Student: Which surface of the target, an ester cyclase from Halobacteria, does this minibinder cover?
Target: MATEDVGGTVAEPDEAVVEAFLTAFVAGDADRMSDLVTDDCVLHRPRWPLDTEGRAAIVELTEGNEGSFADVTVTVEQSVRSGDRIAAYATASGHNVGPMRMEGREIAPTGRRFEVPQFGIYRVEGGRIAETWVLADALGIVEQLDNLPTGPSAMTRIAVRQLRWRLGGRQRLH
Starting binder: GKKISPILKELAELLEEMSPESREAFKEFLEIFSRLADELFDDDDDDDDDIIEIILEVILDALFIYHFVHNPFFFRRR

The two are predicted to dock like this:
């Protein structure tokens, strides 16, 4: 055990911190995220070339999701703790009511819900996330939101939504 | 306006990174979507360039989503 936080007399389990972190990220809640991570927190993401380092960068990343999803729910289904690390299997869900933002493009909301598993290892210090190794089912999200371009028909559905979005539909869905 | 040339360049780059079978599916999509776009828009001098640009950006959106799903490392090299 690298650290047993003396403030660990706090009744709340490290699962609650992980759940809050994931919820804030999916909901785009930058203010909450700022309180949930350490100054030097590092997010490792195996499919991306660069880690996200530091509270400010993580808050900025979280802001990218603002307005994209409503009714966000994250539940830690199982966890295993060893020292200052917690491995967690979680389920994350949300209602796609606003655009997803990727690489300077807006992907039109579809009004659909997603529900996907999320796995990660989290190092927790003093009730805050200090380091993460996370893998999420991004393909599942894209598929459940009807944005998976599997053939000409699917590509056309996506394009029609993008056309409507760009022509003046840029409004949050109900 | 004069925004169409950069859009066409980006489109060409993204198409070159597709597999041959995906490129064929994308061509079928373009035929379908082009006919839909032609049916949706009348000729209007003030809107023609703007409409063409929007249509091309939509095509780019679809191609971007394809590459995000199928080739996440593609964007690291740009």
């Amino acid at each position: 055990m690298a650290t047993e936080d003396v403030g660990g007399t706090v009744a709340e389990p490290d699962e609650a911190v992980v759940e809050a972190f994931l919820t804030a990220f999916v909901a785009g809640d930058a203010d909450r995220m700022s309180d949930l991570v350490t100054d030097d927190c590092v997010l490792h993401r195996p499919r991306w070339p660069l880690d996200t380092e530091g509270r400010a960068a993580i808050v900025e990343l979280t802001e990218g999701n603002e307005g994209s999803f409503a009714d966000v729910t994250v539940t830690v289904e199982q966890s295993v703790r060893s020292g200052d690390r917690i491995a967690a299997y979680a389920t994350a869900s949300g209602h796609n009511v606003g655009p997803m933002r990727m690489e300077g493009r807006e992907i039109a909301p579809t009004g659909r819900r997603f529900e996907v598993p999320q796995f990660g290892i989290y190092r927790v210090e003093g009730g805050r996330i200090a380091e993460t190794w996370v893998l999420a089912d991004a393909l599942g999200i894209v598929e459940q939101l009807d944005n998976l371009p599997t053939g000409p028909s699917a590509m056309t559905r996506i394009a029609v939504r993008q056309l409507r979005w760009r022509l003046g539909g840029r409004q949050r869905l109900h | 306006g004069k925004k169409i040339s950069p859009i066409l360049k980006e489109l060409a780059e993204l198409l070159e990174e597709m597999s041959p079978e995906s490129r064929e599916a994308f061509k079928e999509f373009l035929e379908i979507f082009s006919r839909l776009a032609d049916e949706l828009f009348d000729d209007d001098d003030d809107d023609d360039d703007d409409i063409i640009e929007i249509i091309l950006e939509v095509i780019l959106d679809a191609l971007f989503i394809y590459h995000f799903v199928h080739n996440p490392f593609f964007f690291r090299r740009r």

Tutor: Mainly a helical stretch from P152 to L167, the neighbouring strand residues M102, R105 and I107, and nearby loops. Every structure and binding effect here is a computed prediction, with no laboratory measurement behind it. Each variant is compared with the incumbent, the best design so far. Mutated residues are always the binder's.

Student: I54, in the third helix, touches the target's L167. Is I54K likely to make the binder stickier?

Tutor: No, likely less sticky. Lysine still reaches L167, but its charge probably sits poorly beside that leucine and the target's R166.

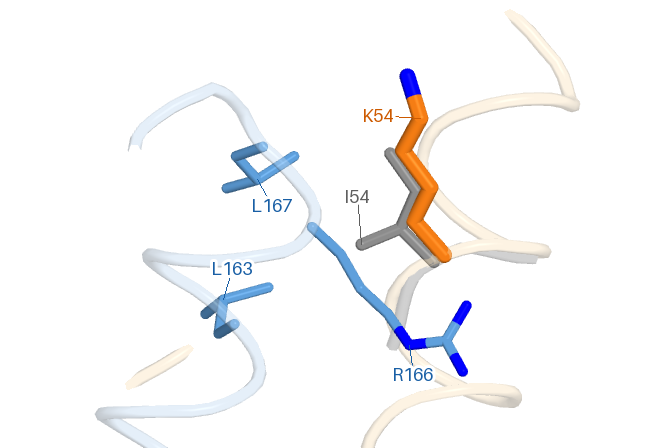
I54K near the target's L163, R166 and L167, with the old side chain gray, the new one orange and target residues blue. In every panel, a dashed line is a polar contact in that particular model; the text counts only contacts that most of the models share.

Student: A25, in the second helix, rests against the target's P152. Does A25D make the binder stickier?

Tutor: Yes, it is predicted to be stickier, and becomes the incumbent. Aspartate keeps P152 and adds G151, perhaps fitting the start of the target's helix more closely.

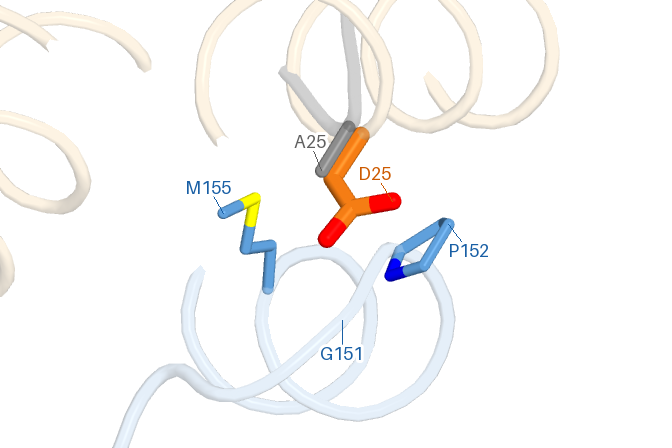
A25D with the target's G151, P152 and M155.

Student: F64, in the third helix, lies across the target's M102, E103 and R105. Gain, loss or no change from F64D?

Tutor: A large predicted loss. Aspartate forms a salt bridge with R105 but leaves M102 and E103, and binder V69 loses the target's V142. An ion pair apparently cannot replace the ring's broad coverage.

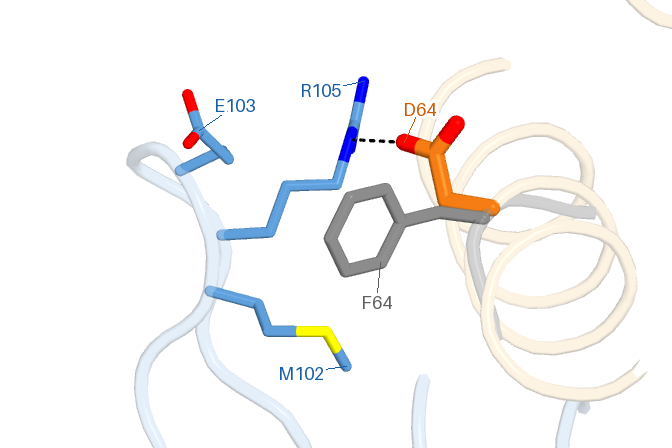
F64D with the target's M102, E103 and R105.

Student: On that helix, L60 touches the target's R105, while F68 meets M102 and V142 and makes a backbone hydrogen bond to R47. Hypothetically, would L60K with F68V make binding worse or better?

Tutor: Worse, as modelled. K60 only grazes R105, V68 keeps just M102, and binder E10 loses its salt bridge to R105. Charge repulsion or the missing ring could be responsible.

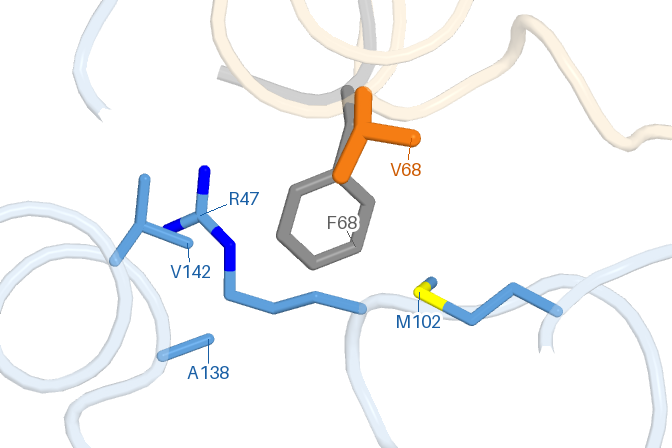
F68V with the target's R47, M102, A138 and V142.

Student: V58, also in the third helix, sits against the target's A159, Q162 and L163. Is V58I, with F64V replacing that ring over M102, E103 and R105, likely to make the binder stickier?

Tutor: No, likely far less sticky. I58 adds R166, but V64 retains only R105, and binder E10, I54 and E57 lose contacts. Losing the ring again is a plausible cause, though crowding by I58 may contribute.

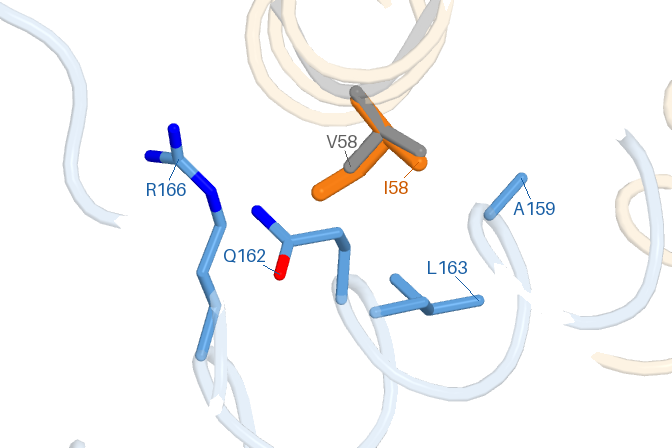
V58I with the target's A159, Q162, L163 and R166.

Student: F73, in the fourth helix, has no steady target contact. Does F73L make the binder stickier?

Tutor: No, about equally sticky by prediction. Leucine merely brushes the target's R47, so this position seems peripheral. The incumbent stays.

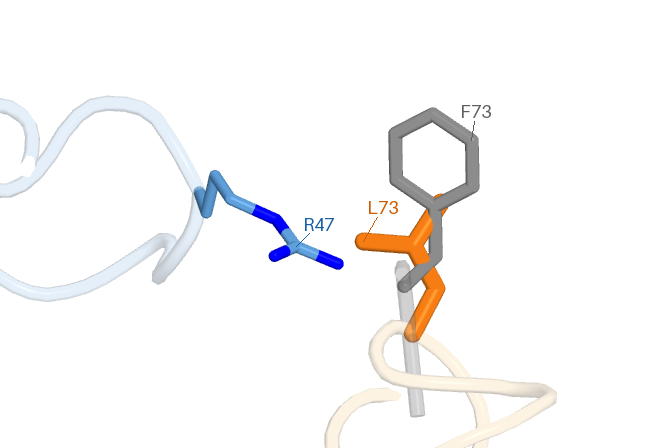
F73L with the target's R47.

Student: In the second helix, I32 touches the target's T156, and F33 covers A159 and L163. Gain, loss or no change from I32V with F33S?

Tutor: A large computed loss. V32 hardly reaches T156, and S33 has no lasting contact. Shrinking both probably uncovers the nonpolar face of the target's helix.

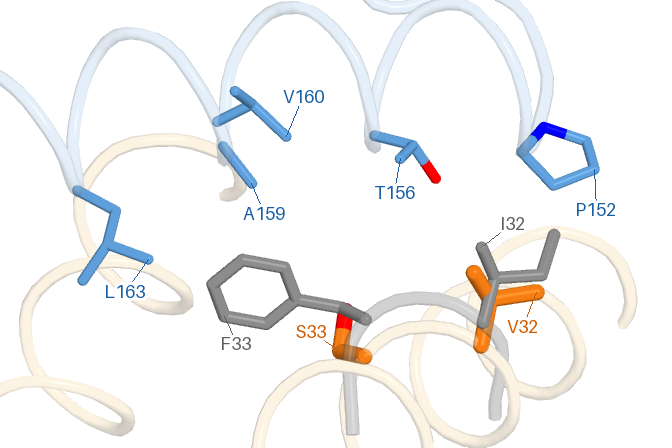
F33S and I32V with the target's P152, T156, A159, V160 and L163.

Student: Back to I54, beside the target's L167. Would I54L make binding worse or better?

Tutor: Neither, in the prediction, so isoleucine stays. Leucine touches L163 and R166 as well as L167, yet gains nothing. Either nonpolar side chain seems adequate.

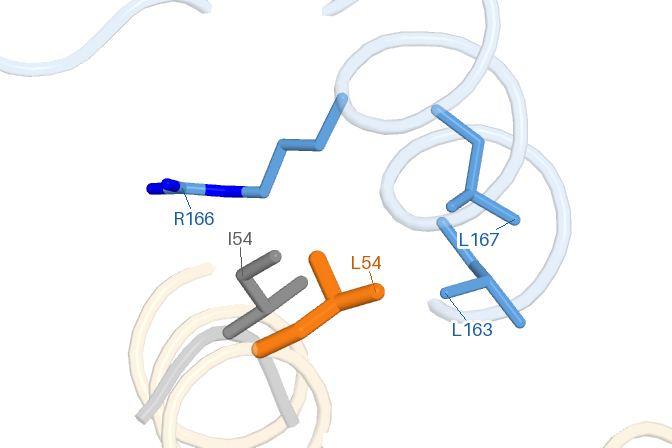
I54L with the target's L163, R166 and L167.

Student: In the third helix, E57 forms salt bridges with the target's R105 and R166, and I65 contacts I107 and P149. Is E57S with I65V likely to make the binder stickier?

Tutor: No, likely less sticky. Serine touches R166 but loses the bridges, while valine keeps its neighbours and adds I158. Lost charge pairing or a looser nonpolar fit could explain it.

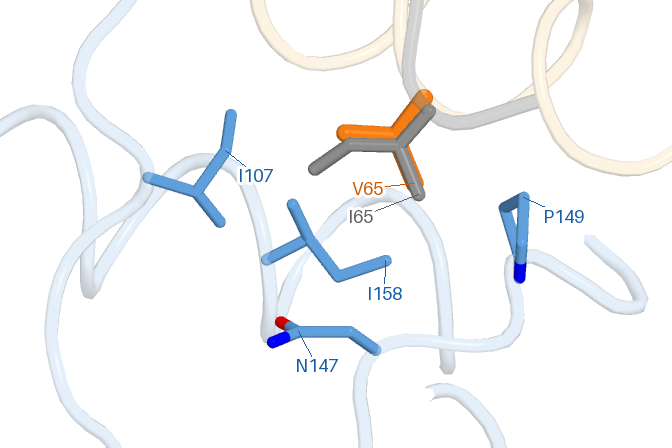
I65V with the target's I107, N147, P149 and I158.

Student: S22, in the second helix, skims the target's M155, and F33 covers A159 and L163. Does S22I with F33M make the binder stickier?

Tutor: No, it is predicted to be much less sticky. I22 still only skims M155, M33 loses L163, and binder V69 trades the target's P149 for L139. Flexible methionine may substitute poorly for a ring, though S22I could share the blame.

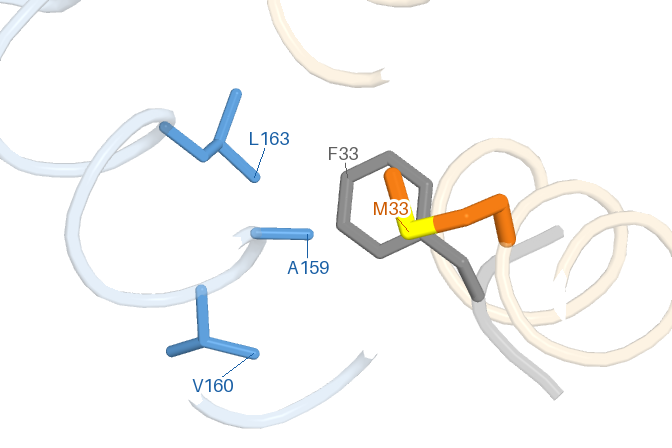
F33M with the target's A159, V160 and L163.

Student: F29, in the second helix, nestles among the target's P152, M155, T156 and A159. R76, in the fourth, lightly touches W48 and P49. Gain, loss or no change from F29W with R76K?

Tutor: A predicted loss. Tryptophan hydrogen-bonds to T156 and keeps the other neighbours, while K76 only brushes P49. Binder H70 gains the target's P149, but D25 and E28 lose P152, and D25 also loses G151. The bigger ring may push them away, although its effect is not isolated.

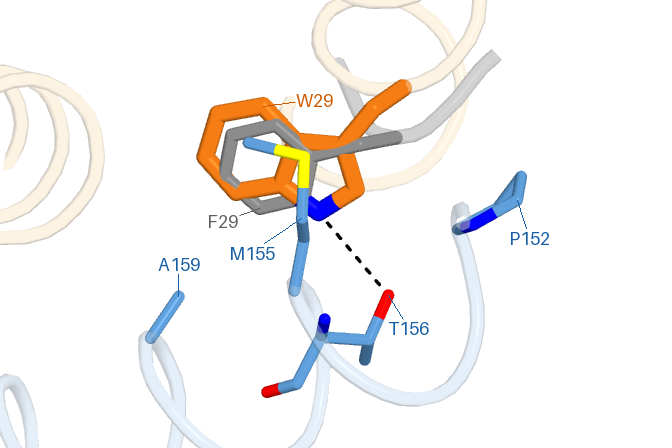
F29W with the target's P152, M155, T156 and A159.

Student: Neither A62, in the third helix, nor F73 contacts the target steadily. Would A62V with F73L make binding worse or better?

Tutor: Better, as modelled, and both mutations enter the incumbent. V62 meets the target's M155, I158 and A159, while L73 stays clear, and binder Y66 and V69 lose P149. Since F73L alone changed little, valine probably earns the gain by filling a nonpolar gap.

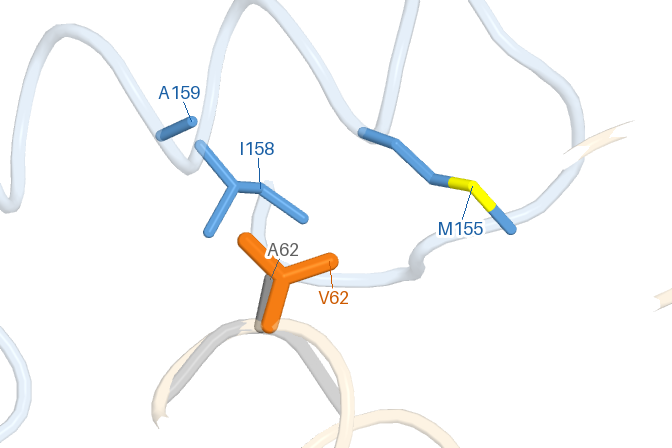
A62V with the target's M155, I158 and A159.

Student: I52, in the third helix, has no steady target contact, while E57 pairs with the target's R105 and R166. Is I52T with E57S likely to make the binder stickier?

Tutor: No, likely unchanged, so neither is kept. T52 stays off the target, and S57 touches R166 without the salt bridges. Those seem dispensable here, perhaps because binder D61 pairs with the same arginines. That casts suspicion on I65V in the earlier loss, though the incumbent has since changed.

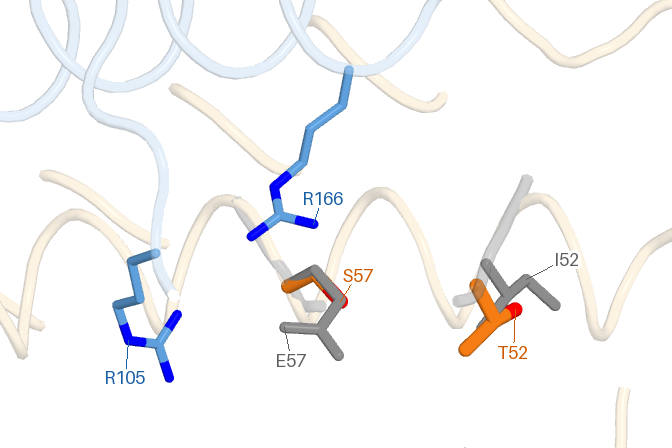
E57S and I52T with the target's R105 and R166.

Student: Does F33E alone, replacing the ring over the target's A159 and L163, make the binder stickier?

Tutor: No, less sticky by prediction. Glutamate only grazes T156 and A159. Binder F41 also loses L163 and L167, and F75 loses W48. The ring probably both covers this nonpolar patch and supports neighbouring packing.

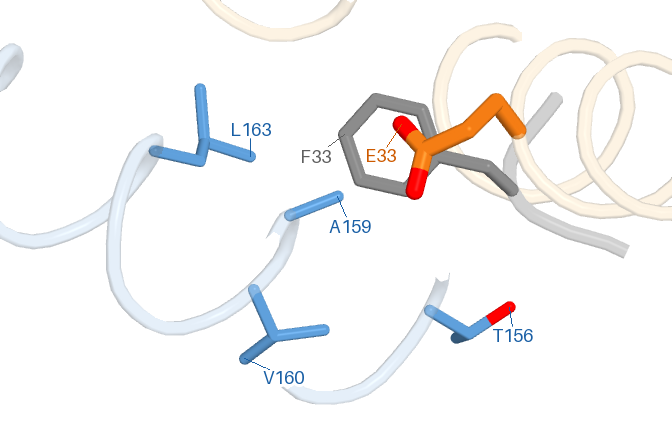
F33E with the target's T156, A159, V160 and L163.

Student: I54 still touches the target's L167. Gain, loss or no change from I54L in this incumbent?

Tutor: No predicted change, so isoleucine remains. Leucine again adds L163 and R166, suggesting that extra neighbours need not mean a better fit.

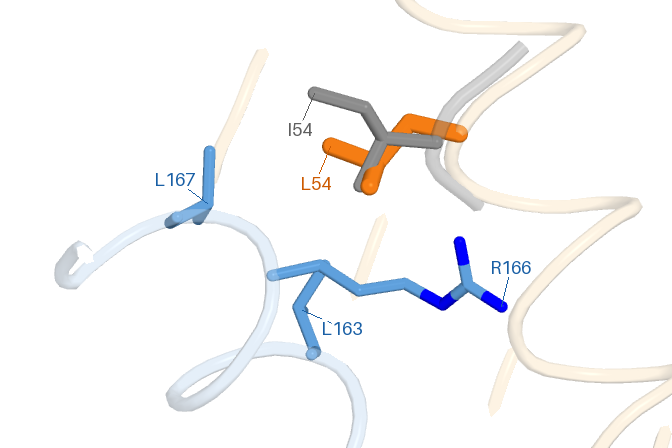
I54L with the target's L163, R166 and L167.

Student: Which design comes out best overall?

Tutor: The one carrying A25D, A62V and F73L, predicted to bind far better than the start, with a confidently modelled interface.
Final binder: GKKISPILKELAELLEEMSPESREDFKEFLEIFSRLADELFDDDDDDDDDIIEIILEVILDVLFIYHFVHNPLFFRRR

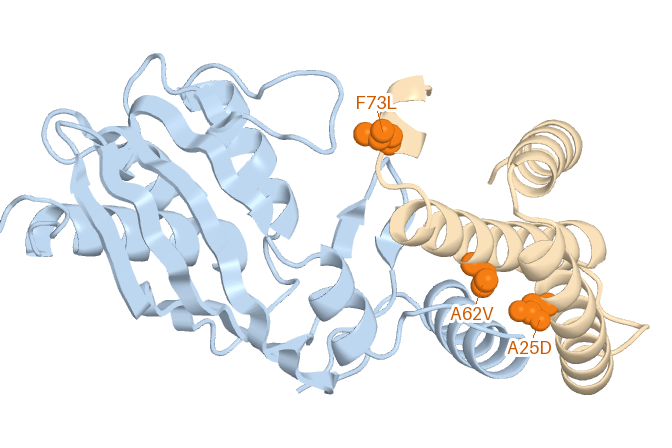
The whole final complex, with the target pale blue, the binder pale orange and side chains that differ from the start as orange spheres.

Student: What does this target want from a binder?

Tutor: The predictions favor close nonpolar coverage of its helix, with binder F29 and F33 along P152 to L163, V58 and V62 around A159, and isoleucine or leucine at 54 beside L167. Aspartate at 25 suits the G151 and P152 end. Over the target's M102, they favor the rings of binder F64 and F68, with I65 against I107, although the evidence at 29, 58, 65 and 68 comes from paired mutations.

Binder E10, E57 and D61 meet the target's R105, and the latter two also R166, but E57 appears replaceable, and E10 and D61 are never varied. The predictions argue against lysine at 54, against giving up the rings at 33 and 64, and against sacrificing snug packing for a new salt bridge or hydrogen bond.